The starting design is an 89-residue minibinder modelled against a UfSP1/2/DUB catalytic domain-containing protein from Teratosphaeriaceae. It rests on the target mainly through its second helix, with a smaller contribution from the first. All structures and binding outcomes described here come from computation, and none has been measured.

Target sequence: MNPGLPINPRTATLLAAETNTNTLPAILPQLSHLLSHSPDLHLAFLSHPSTPQIWKFVPTEGQWCGYRNLQMLLLSLASILPPTSPVLQKNDFLKTKLTIPHLQLLIESAWTQGFNAHSRDQLGGRLVGTTTFIGTPEAEALLLSLGVPCTGRVFKGPEAWIELLDSVEEYFSPSDSLSTPPDGNPVNVVPDDTPLECKGGRGRVISTTRPPIFLQRPGHSMAIIGLSRCTSGKRRLLVFDPAWSPPSSLRREGGLLTCGECEGWAAKWMLRQYRKGGRYLGRWREFETVSVDL

Starting design: MTPREQFKEVYDALSVAYRAEQRRLGALRRSARRRIREAREAVEASGGGNLEALWALHEAQILLNETISAMPDTTIAFLDILEDELERL

Computed backbone of the complex, before any changes:
Amino acid sequence: MNPGLPINPRTATLLAAETNTNTLPAILPQLSHLLSHSPDLHLAFLSHPSTPQIWKFVPTEGQWCGYRNLQMLLLSLASILPPTSPVLQKNDFLKTKLTIPHLQLLIESAWTQGFNAHSRDQLGGRLVGTTTFIGTPEAEALLLSLGVPCTGRVFKGPEAWIELLDSVEEYFSPSDSLSTPPDGNPVNVVPDDTPLECKGGRGRVISTTRPPIFLQRPGHSMAIIGLSRCTSGKRRLLVFDPAWSPPSSLRREGGLLTCGECEGWAAKWMLRQYRKGGRYLGRWREFETVSVDL
Amino acid sequence: MTPREQFKEVYDALSVAYRAEQRRLGALRRSARRRIREAREAVEASGGGNLEALWALHEAQILLNETISAMPDTTIAFLDILEDELERL
Repeated sequence: MNPGLPINPRTATLLAAETNTNTLPAILPQLSHLLSHSPDLHLAFLSHPSTPQIWKFVPTEGQWCGYRNLQMLLLSLASILPPTSPVLQKNDFLKTKLTIPHLQLLIESAWTQGFNAHSRDQLGGRLVGTTTFIGTPEAEALLLSLGVPCTGRVFKGPEAWIELLDSVEEYFSPSDSLSTPPDGNPVNVVPDDTPLECKGGRGRVISTTRPPIFLQRPGHSMAIIGLSRCTSGKRRLLVFDPAWSPPSSLRREGGLLTCGECEGWAAKWMLRQYRKGGRYLGRWREFETVSVDL
Repeated sequence: MTPREQFKEVYDALSVAYRAEQRRLGALRRSARRRIREAREAVEASGGGNLEALWALHEAQILLNETISAMPDTTIAFLDILEDELERL
């Protein structure tokens, strides 16, 4: 990671005045619906349904992908944590979408408190007012400074992408060891509301109570919002990539796509931005993640 | 021609194009990394006083970032979808 340049003042103003025009809060039920109709799906896990898709906002957005991933992660986390959580009680601002300048200030504060402070020197000592990229050390520092336990991981070598998939599958997999919710469902599982009348594959989509994982690959970062496994055994990461806005078909209000809209090539094409398979992942020899320890 | 034969023909043609693009991007990344190494050595040899070496390092780092960011995403998506259809058919 290298220090960025001073930010253009007009871009700084736009980032500080950001609204929710680049935010889609109810996307995961639609993705669950699309995935459940895939004829080749065996199993998929999705992040908590409250997790929004957030994408690029200003024309020169390329440097901000790490902050977009933090916005998605923090909003998901704020919805998952109980209101009595010390994290929410001490940091009430987490209940709304944080601007990029606000995130920059929080990371600088985390460095001052001693969290990953060695990264400060590598990044030139400042984030506010700069185009500096952030990665997993900055995401980890922020989370730890808010009192959120988290784990950073590094995957290296020719099989790094496979090890990444294994780690992500474990993170989203249901557990029977912690507690049973009052309705008897497994821990970290949200009930499936998919209509029985819709034709589709025989696979299952499980909505979990897990926030997304912050993913860094060389030159880019994304939010991991799940994992799918095909009947062939192939696995794919499910991601929100800040460089992509959602398809217009998924932005409409008033309910799920029809069964006809979930079938055929058009549905597969809508899913293309959300799925990362071996062709994409296998190009890299290194990945880094930060996952919340709930 | 059957749907499977049609998908296979397109799949094979795109696979050739994909492998060619991967080789091209790999060569560009290797070139960028080499330029970074050379510029970094020149900066160190001058104790940071060689402005030309600092600019060369900066430009080589930009080149590396651009070649890393250049993904054949459309081709990857087509190949992934075609492969799934071929396995189904």

On helix 2 of the binder, Ala77, Phe78, Ile81 and Leu82 cover the target's helical Trp265 and Trp269, while Ile68 and Met71 lie against the target's Trp284. The binder's Asp80, Glu83, Asp84, Glu85 and Glu87 form salt bridges with a basic patch on the target, made up of Lys234, Arg236, Lys268 and Arg279. From helix 1, Tyr11 and Tyr18 hydrogen-bond to that same Arg279. Each mutant below carries substitutions in the binder and is compared with the baseline, the best design up to that point.

The Ile76→Arg + Ile81→Arg mutant has a far lower predicted affinity than the baseline. In the baseline, Ile76 leans on the target's Arg279 and Ile81 nestles among its Trp265, Lys268 and Trp269, whereas the mutant cannot be placed reliably at all. Replacing two hydrophobic side chains with positive ones probably costs packing and adds repulsion from an already basic surface, although their separate effects are unknown.

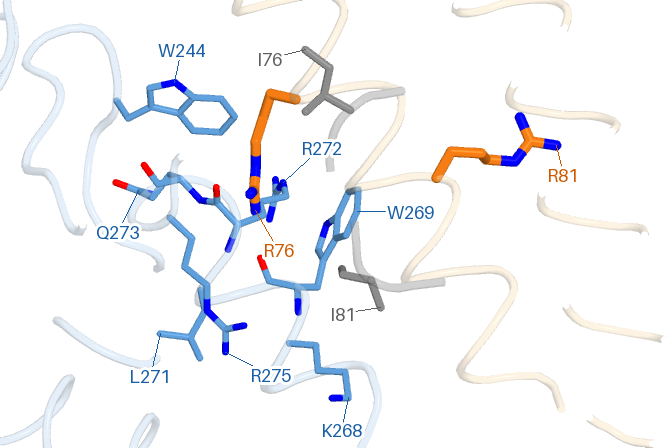
Ile81→Arg and Ile76→Arg, laid onto the earlier pose near the target's Lys268, Trp269 and Arg272, with old side chains in gray, new ones in orange and target residues in blue. Each close-up shows one of several predicted models, with close polar atoms joined by dashes; the text counts only contacts that most of the models share.

If Met71→Gln + Leu79→Asp is tested, it is expected to come out about level with the baseline. Gln71 gives up the methionine's contacts with the target's Tyr280 and Trp284, while Asp79 stays against the target's Arg279, as the leucine did. The pose shifts: the binder's Tyr11 loses its hydrogen bond, but its Glu52, Leu54 and Trp55 reach the target's N-terminal segment. These gains may offset the losses, and the starting design remains the baseline.

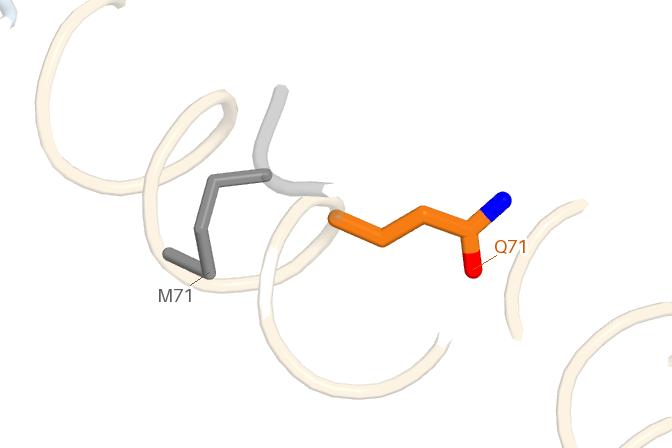
Met71→Gln, with the old binder laid onto the new pose and no target residue near enough to be drawn.

With Ile68→Tyr, the baseline is predicted to be roughly matched as a binder. The isoleucine touches the target's Pro218 and Trp284, and the tyrosine keeps only the tryptophan. The binder's nearby Met71 also loses its aromatic partners, so this patch appears to contribute little. The substitution is not kept.

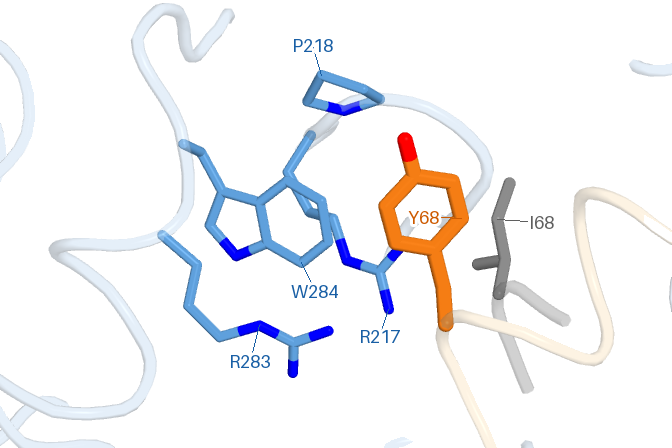
Ile68→Tyr beside the target's Pro218, Arg283 and Trp284, with the old binder laid onto the new pose.

Our calculations indicate that Asp80→Ser strongly disfavors complex formation. Asp80, on helix 2, forms a salt bridge with the target's Arg279, and with a neutral serine in its place no dependable pose emerges. Because this is the only change, the result suggests that the aspartate anchors the binder to the basic patch.

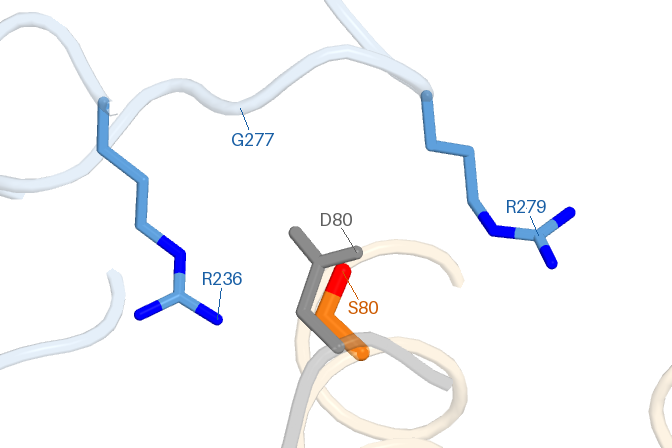
Asp80→Ser with the target's Arg236, Gly277 and Arg279.

The modelled affinity of the Arg29→Gln mutant is about the same as the baseline's. Arg29, on helix 1, sits close to the like-charged Arg283 of the target, while the glutamine has no lasting partner. Any relief of repulsion seems too small to matter, and the binder's Ala77 also slips off the target's Trp269. Arg29 stays.

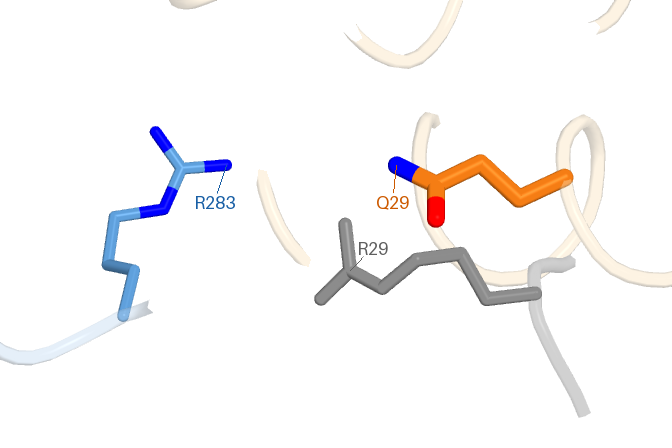
Arg29→Gln next to the target's Arg283.

If tested, Met71→Gln + Asp80→Glu should fall behind the baseline, according to the prediction. Gln71 trades the target's Tyr280 for a hydrogen bond to its Arg283 and still touches its Trp284. Glu80 keeps the negative charge but loses the salt bridge, instead hydrogen-bonding to the target backbone around Gly277, Arg279 and Tyr280. The binder's Asp73 also comes near the like-charged Asp241 of the target. Since Gln71 was tolerated in an earlier pair, the extra length of Glu80 is the likelier cause, although this mutant does not isolate it.

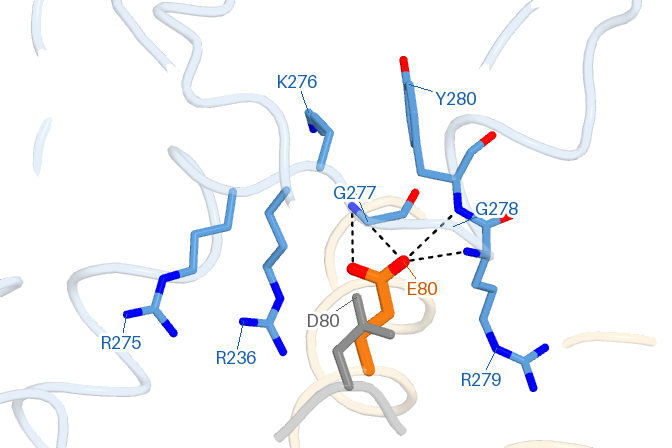
Asp80→Glu among the target's Arg236, Gly277, Arg279 and Tyr280.

With Ala32→Val + Thr67→Ile, the baseline is predicted to be outperformed. Neither position, on helix 1 and helix 2 respectively, holds a consistent contact with the target before or after the change. The pose shifts, however, and the binder's Trp55 now hydrogen-bonds to the backbone of the target's Pro6 and lies along its Ile7 and Asn8. Contacts with the target's Pro218, Tyr280 and Arg283 are shed. The two more hydrophobic side chains may act indirectly, through the packing of the binder's helices, but neither can be credited alone. This mutant becomes the baseline.

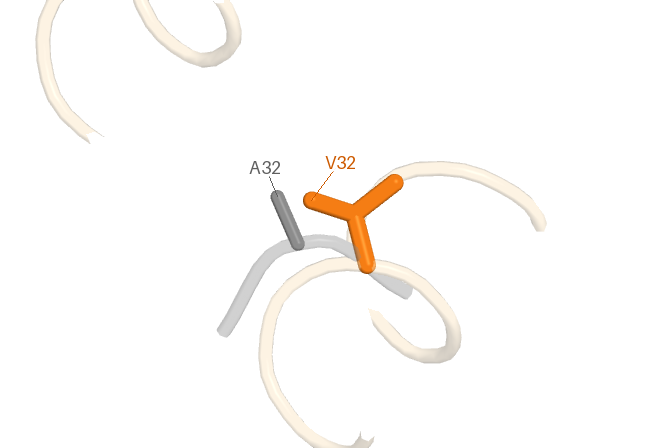
Ala32→Val, with the old binder laid onto the new pose and no target residue within drawing range.

The calculations show Leu79→Phe + Leu82→His strongly disfavoring complex formation. In the baseline, Leu79 rests against the target's Arg279 and Leu82 only grazes its Trp265, yet the mutant finds no convincing position on the target. Added bulk at 79, polarity at 82 or both could disturb this part of helix 2, but the old contacts alone do not account for so large a loss.

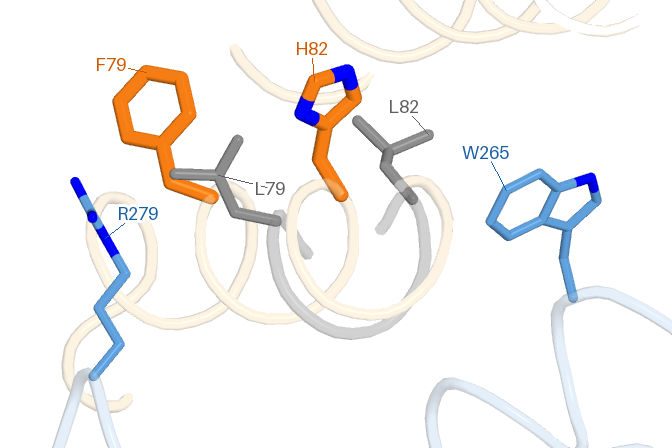
Leu82→His and Leu79→Phe with the target's Trp265 and Arg279.

The Trp55→Leu + Ile62→Lys mutant has a lower computed affinity than the baseline. Trp55 spreads along the target's N-terminal segment from Leu5 to Pro9 and hydrogen-bonds to the Pro6 backbone, while Ile62 touches the target's Thr60. Neither replacement keeps these contacts, and the binder's His58 and Glu59 also lose their hold on this region. Leucine lacks the broad ring and hydrogen-bond donor of tryptophan, and lysine puts a charge in place of a compact nonpolar group, so either could contribute.

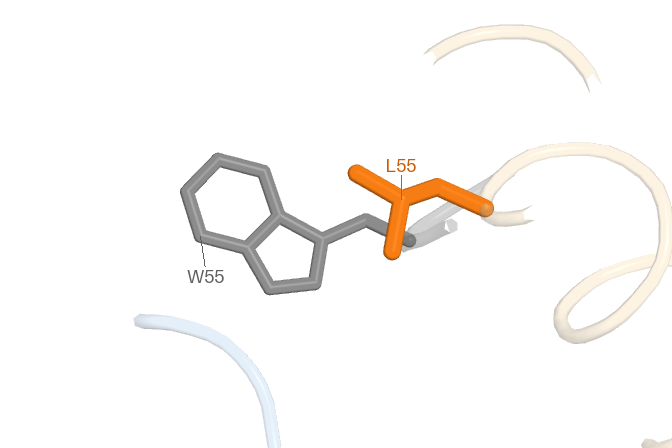
Trp55→Leu, with the old binder laid onto the new pose and no target residue close enough to appear.

If Arg40→Ile + Asp84→Ser is tested, it is expected to trail the baseline. Position 40 of the binder stays clear of the target with either side chain. Asp84 forms salt bridges with the target's Lys234 and Arg236 despite lying near its Asp40, and Ser84 exchanges these for a hydrogen bond to that aspartate. The salt bridges are probably worth more than the relieved repulsion, although an indirect effect of Ile40 cannot be excluded.

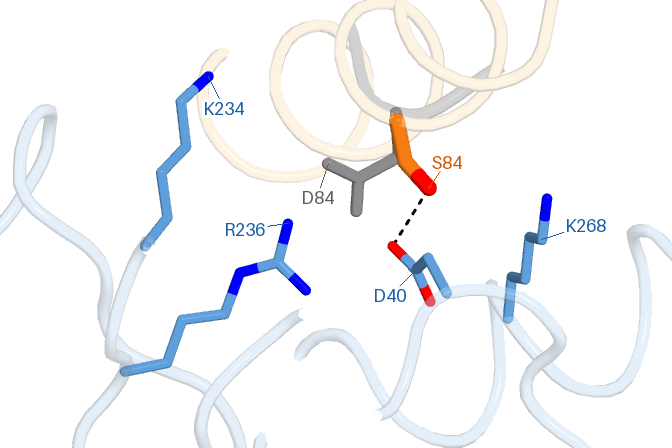
Asp84→Ser with the target's Asp40, Lys234, Arg236 and Lys268.

With Thr74→Ala, the model has the baseline about equalled as a binder. The threonine, on helix 2, sits against the target's Trp269, which the smaller alanine only just reaches. Elsewhere, the binder's His58 and Arg88 pick up contacts with the target's Gln63 and Pro39, respectively. The threonine seems dispensable, but the baseline is unchanged.

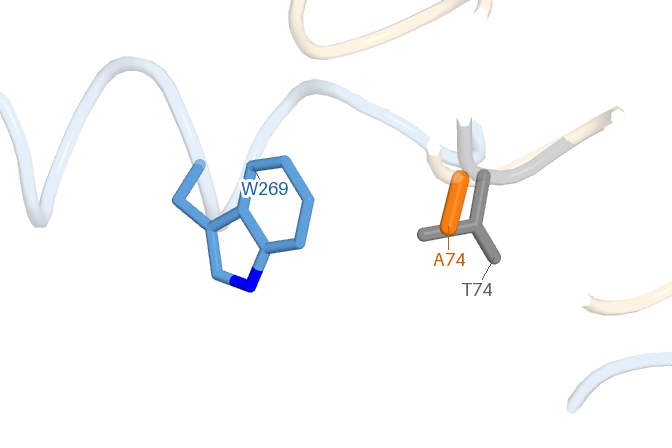
Thr74→Ala beside the target's Trp269.

Our calculations indicate that Ala13→Pro strongly favors complex formation. Ala13, on helix 1, has no stable contact with the target, whereas the proline ring lies against the target's Trp265. The binder's Leu14 now meets the target's Trp269, and its Ala17 touches both tryptophans. In exchange, the binder's Phe78 leaves Trp269, its Ile81 leaves Trp265, and its Tyr11 loses the hydrogen bond to Arg279. Proline often bends a helix and stacks well on aromatic rings, so it may help helix 1 present a nonpolar face to the tryptophan pair. This mutant becomes the baseline, retaining Val32 and Ile67.

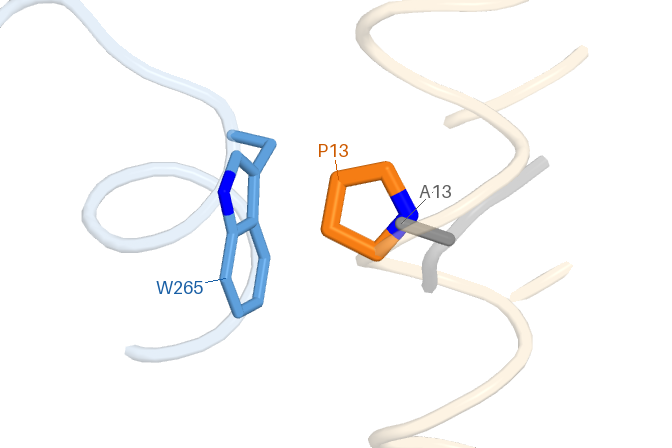
Ala13→Pro at the target's Trp265, with the old binder laid onto the new pose.

For Leu79→Phe on its own, predicted affinity is about the same as the baseline's. The phenylalanine rests against the target's Arg279, as the leucine does. New contacts elsewhere, including a salt bridge from the binder's Glu21 to the target's Arg272, bring no clear benefit, and Leu79 stays. This tolerance points to His82, or to the combination, as the problem in the earlier double mutant, though that was built on a different baseline.

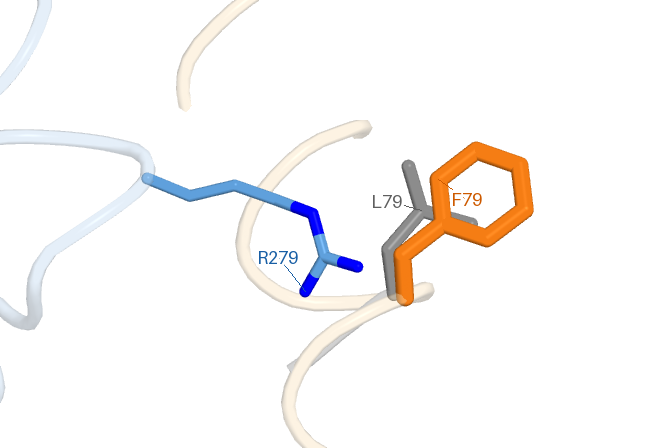
Leu79→Phe with the target's Arg279.

If tested, Leu14→Ile + Leu63→Phe is predicted to come out far behind the baseline. Phe63 keeps the leucine's contact with the target's Thr60 and adds its Pro59, but Ile14 no longer reaches the target's Trp269. The binder's Pro13 and Ala17 also leave the tryptophans, while its Tyr11 regains the hydrogen bond to the target's Arg279. Much of the arrangement that came with the proline is thus undone. The β-branched isoleucine may fit poorly here, although the bulkier Phe63 could also displace the binder.

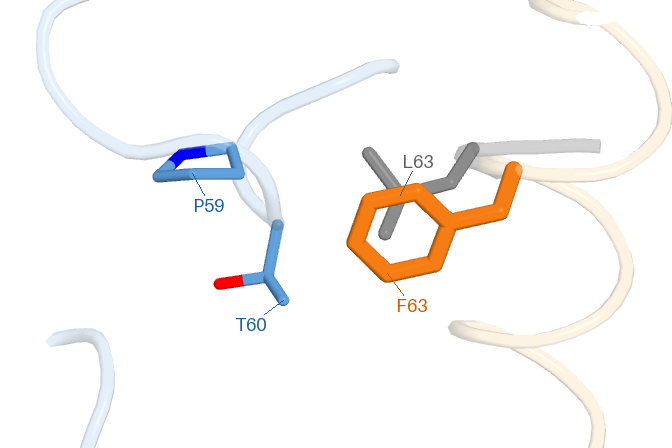
Leu63→Phe beside the target's Pro59 and Thr60.

With Glu66→Asp, the baseline is expected to be roughly matched. Both acids form a salt bridge from helix 2 to Lys56 in a target loop, whose flexible side chain can presumably accommodate either length. The substitution is not carried forward.

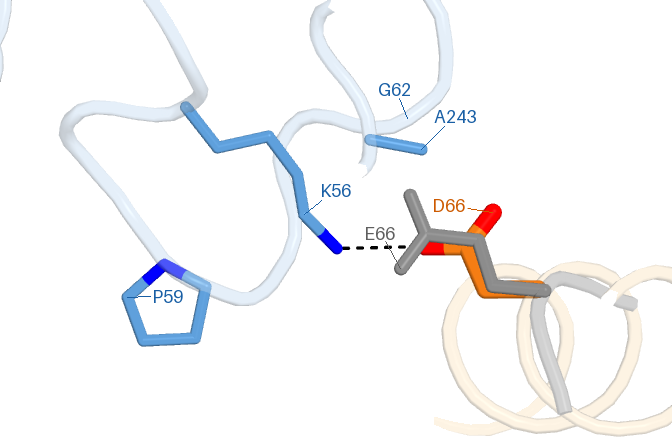
Glu66→Asp with the target's Lys56, Pro59, Gly62 and Ala243.

The best design overall carries Ala13→Pro + Ala32→Val + Thr67→Ile. It is predicted to bind far better than the starting design, and its interface is modelled with confidence.

Final design: MTPREQFKEVYDPLSVAYRAEQRRLGALRRSVRRRIREAREAVEASGGGNLEALWALHEAQILLNEIISAMPDTTIAFLDILEDELERL

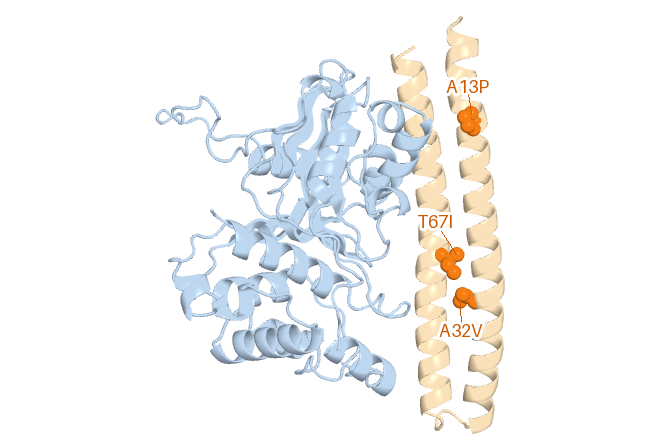
The whole final complex, with the target in pale blue, the binder in pale orange and the side chains that differ from the start as orange spheres.

The predictions favor a binder that covers the target's Trp265 and Trp269 with nonpolar side chains from both helices, here Pro13, Leu14, Ala17, Tyr18 and Ile81. They also favor an acidic face toward the target's basic patch, particularly an aspartate at binder position 80 for Arg279 and probably an acid at 84 for Lys234 and Arg236. Further along the interface, the binder's Trp55 and Ile62 appear to suit the target's N-terminal segment and Thr60 loop, although they were only changed together.

Binder positions 29, 66, 68, 74 and 79 each tolerate the single substitution tried, without predicted gain. The predictions argue against shortening Asp80 to serine or, less certainly, lengthening it to glutamate. From paired substitutions, they also caution against positive charges at 76 and 81, histidine at 82, and changes that pull helix 1 away from the target's tryptophans.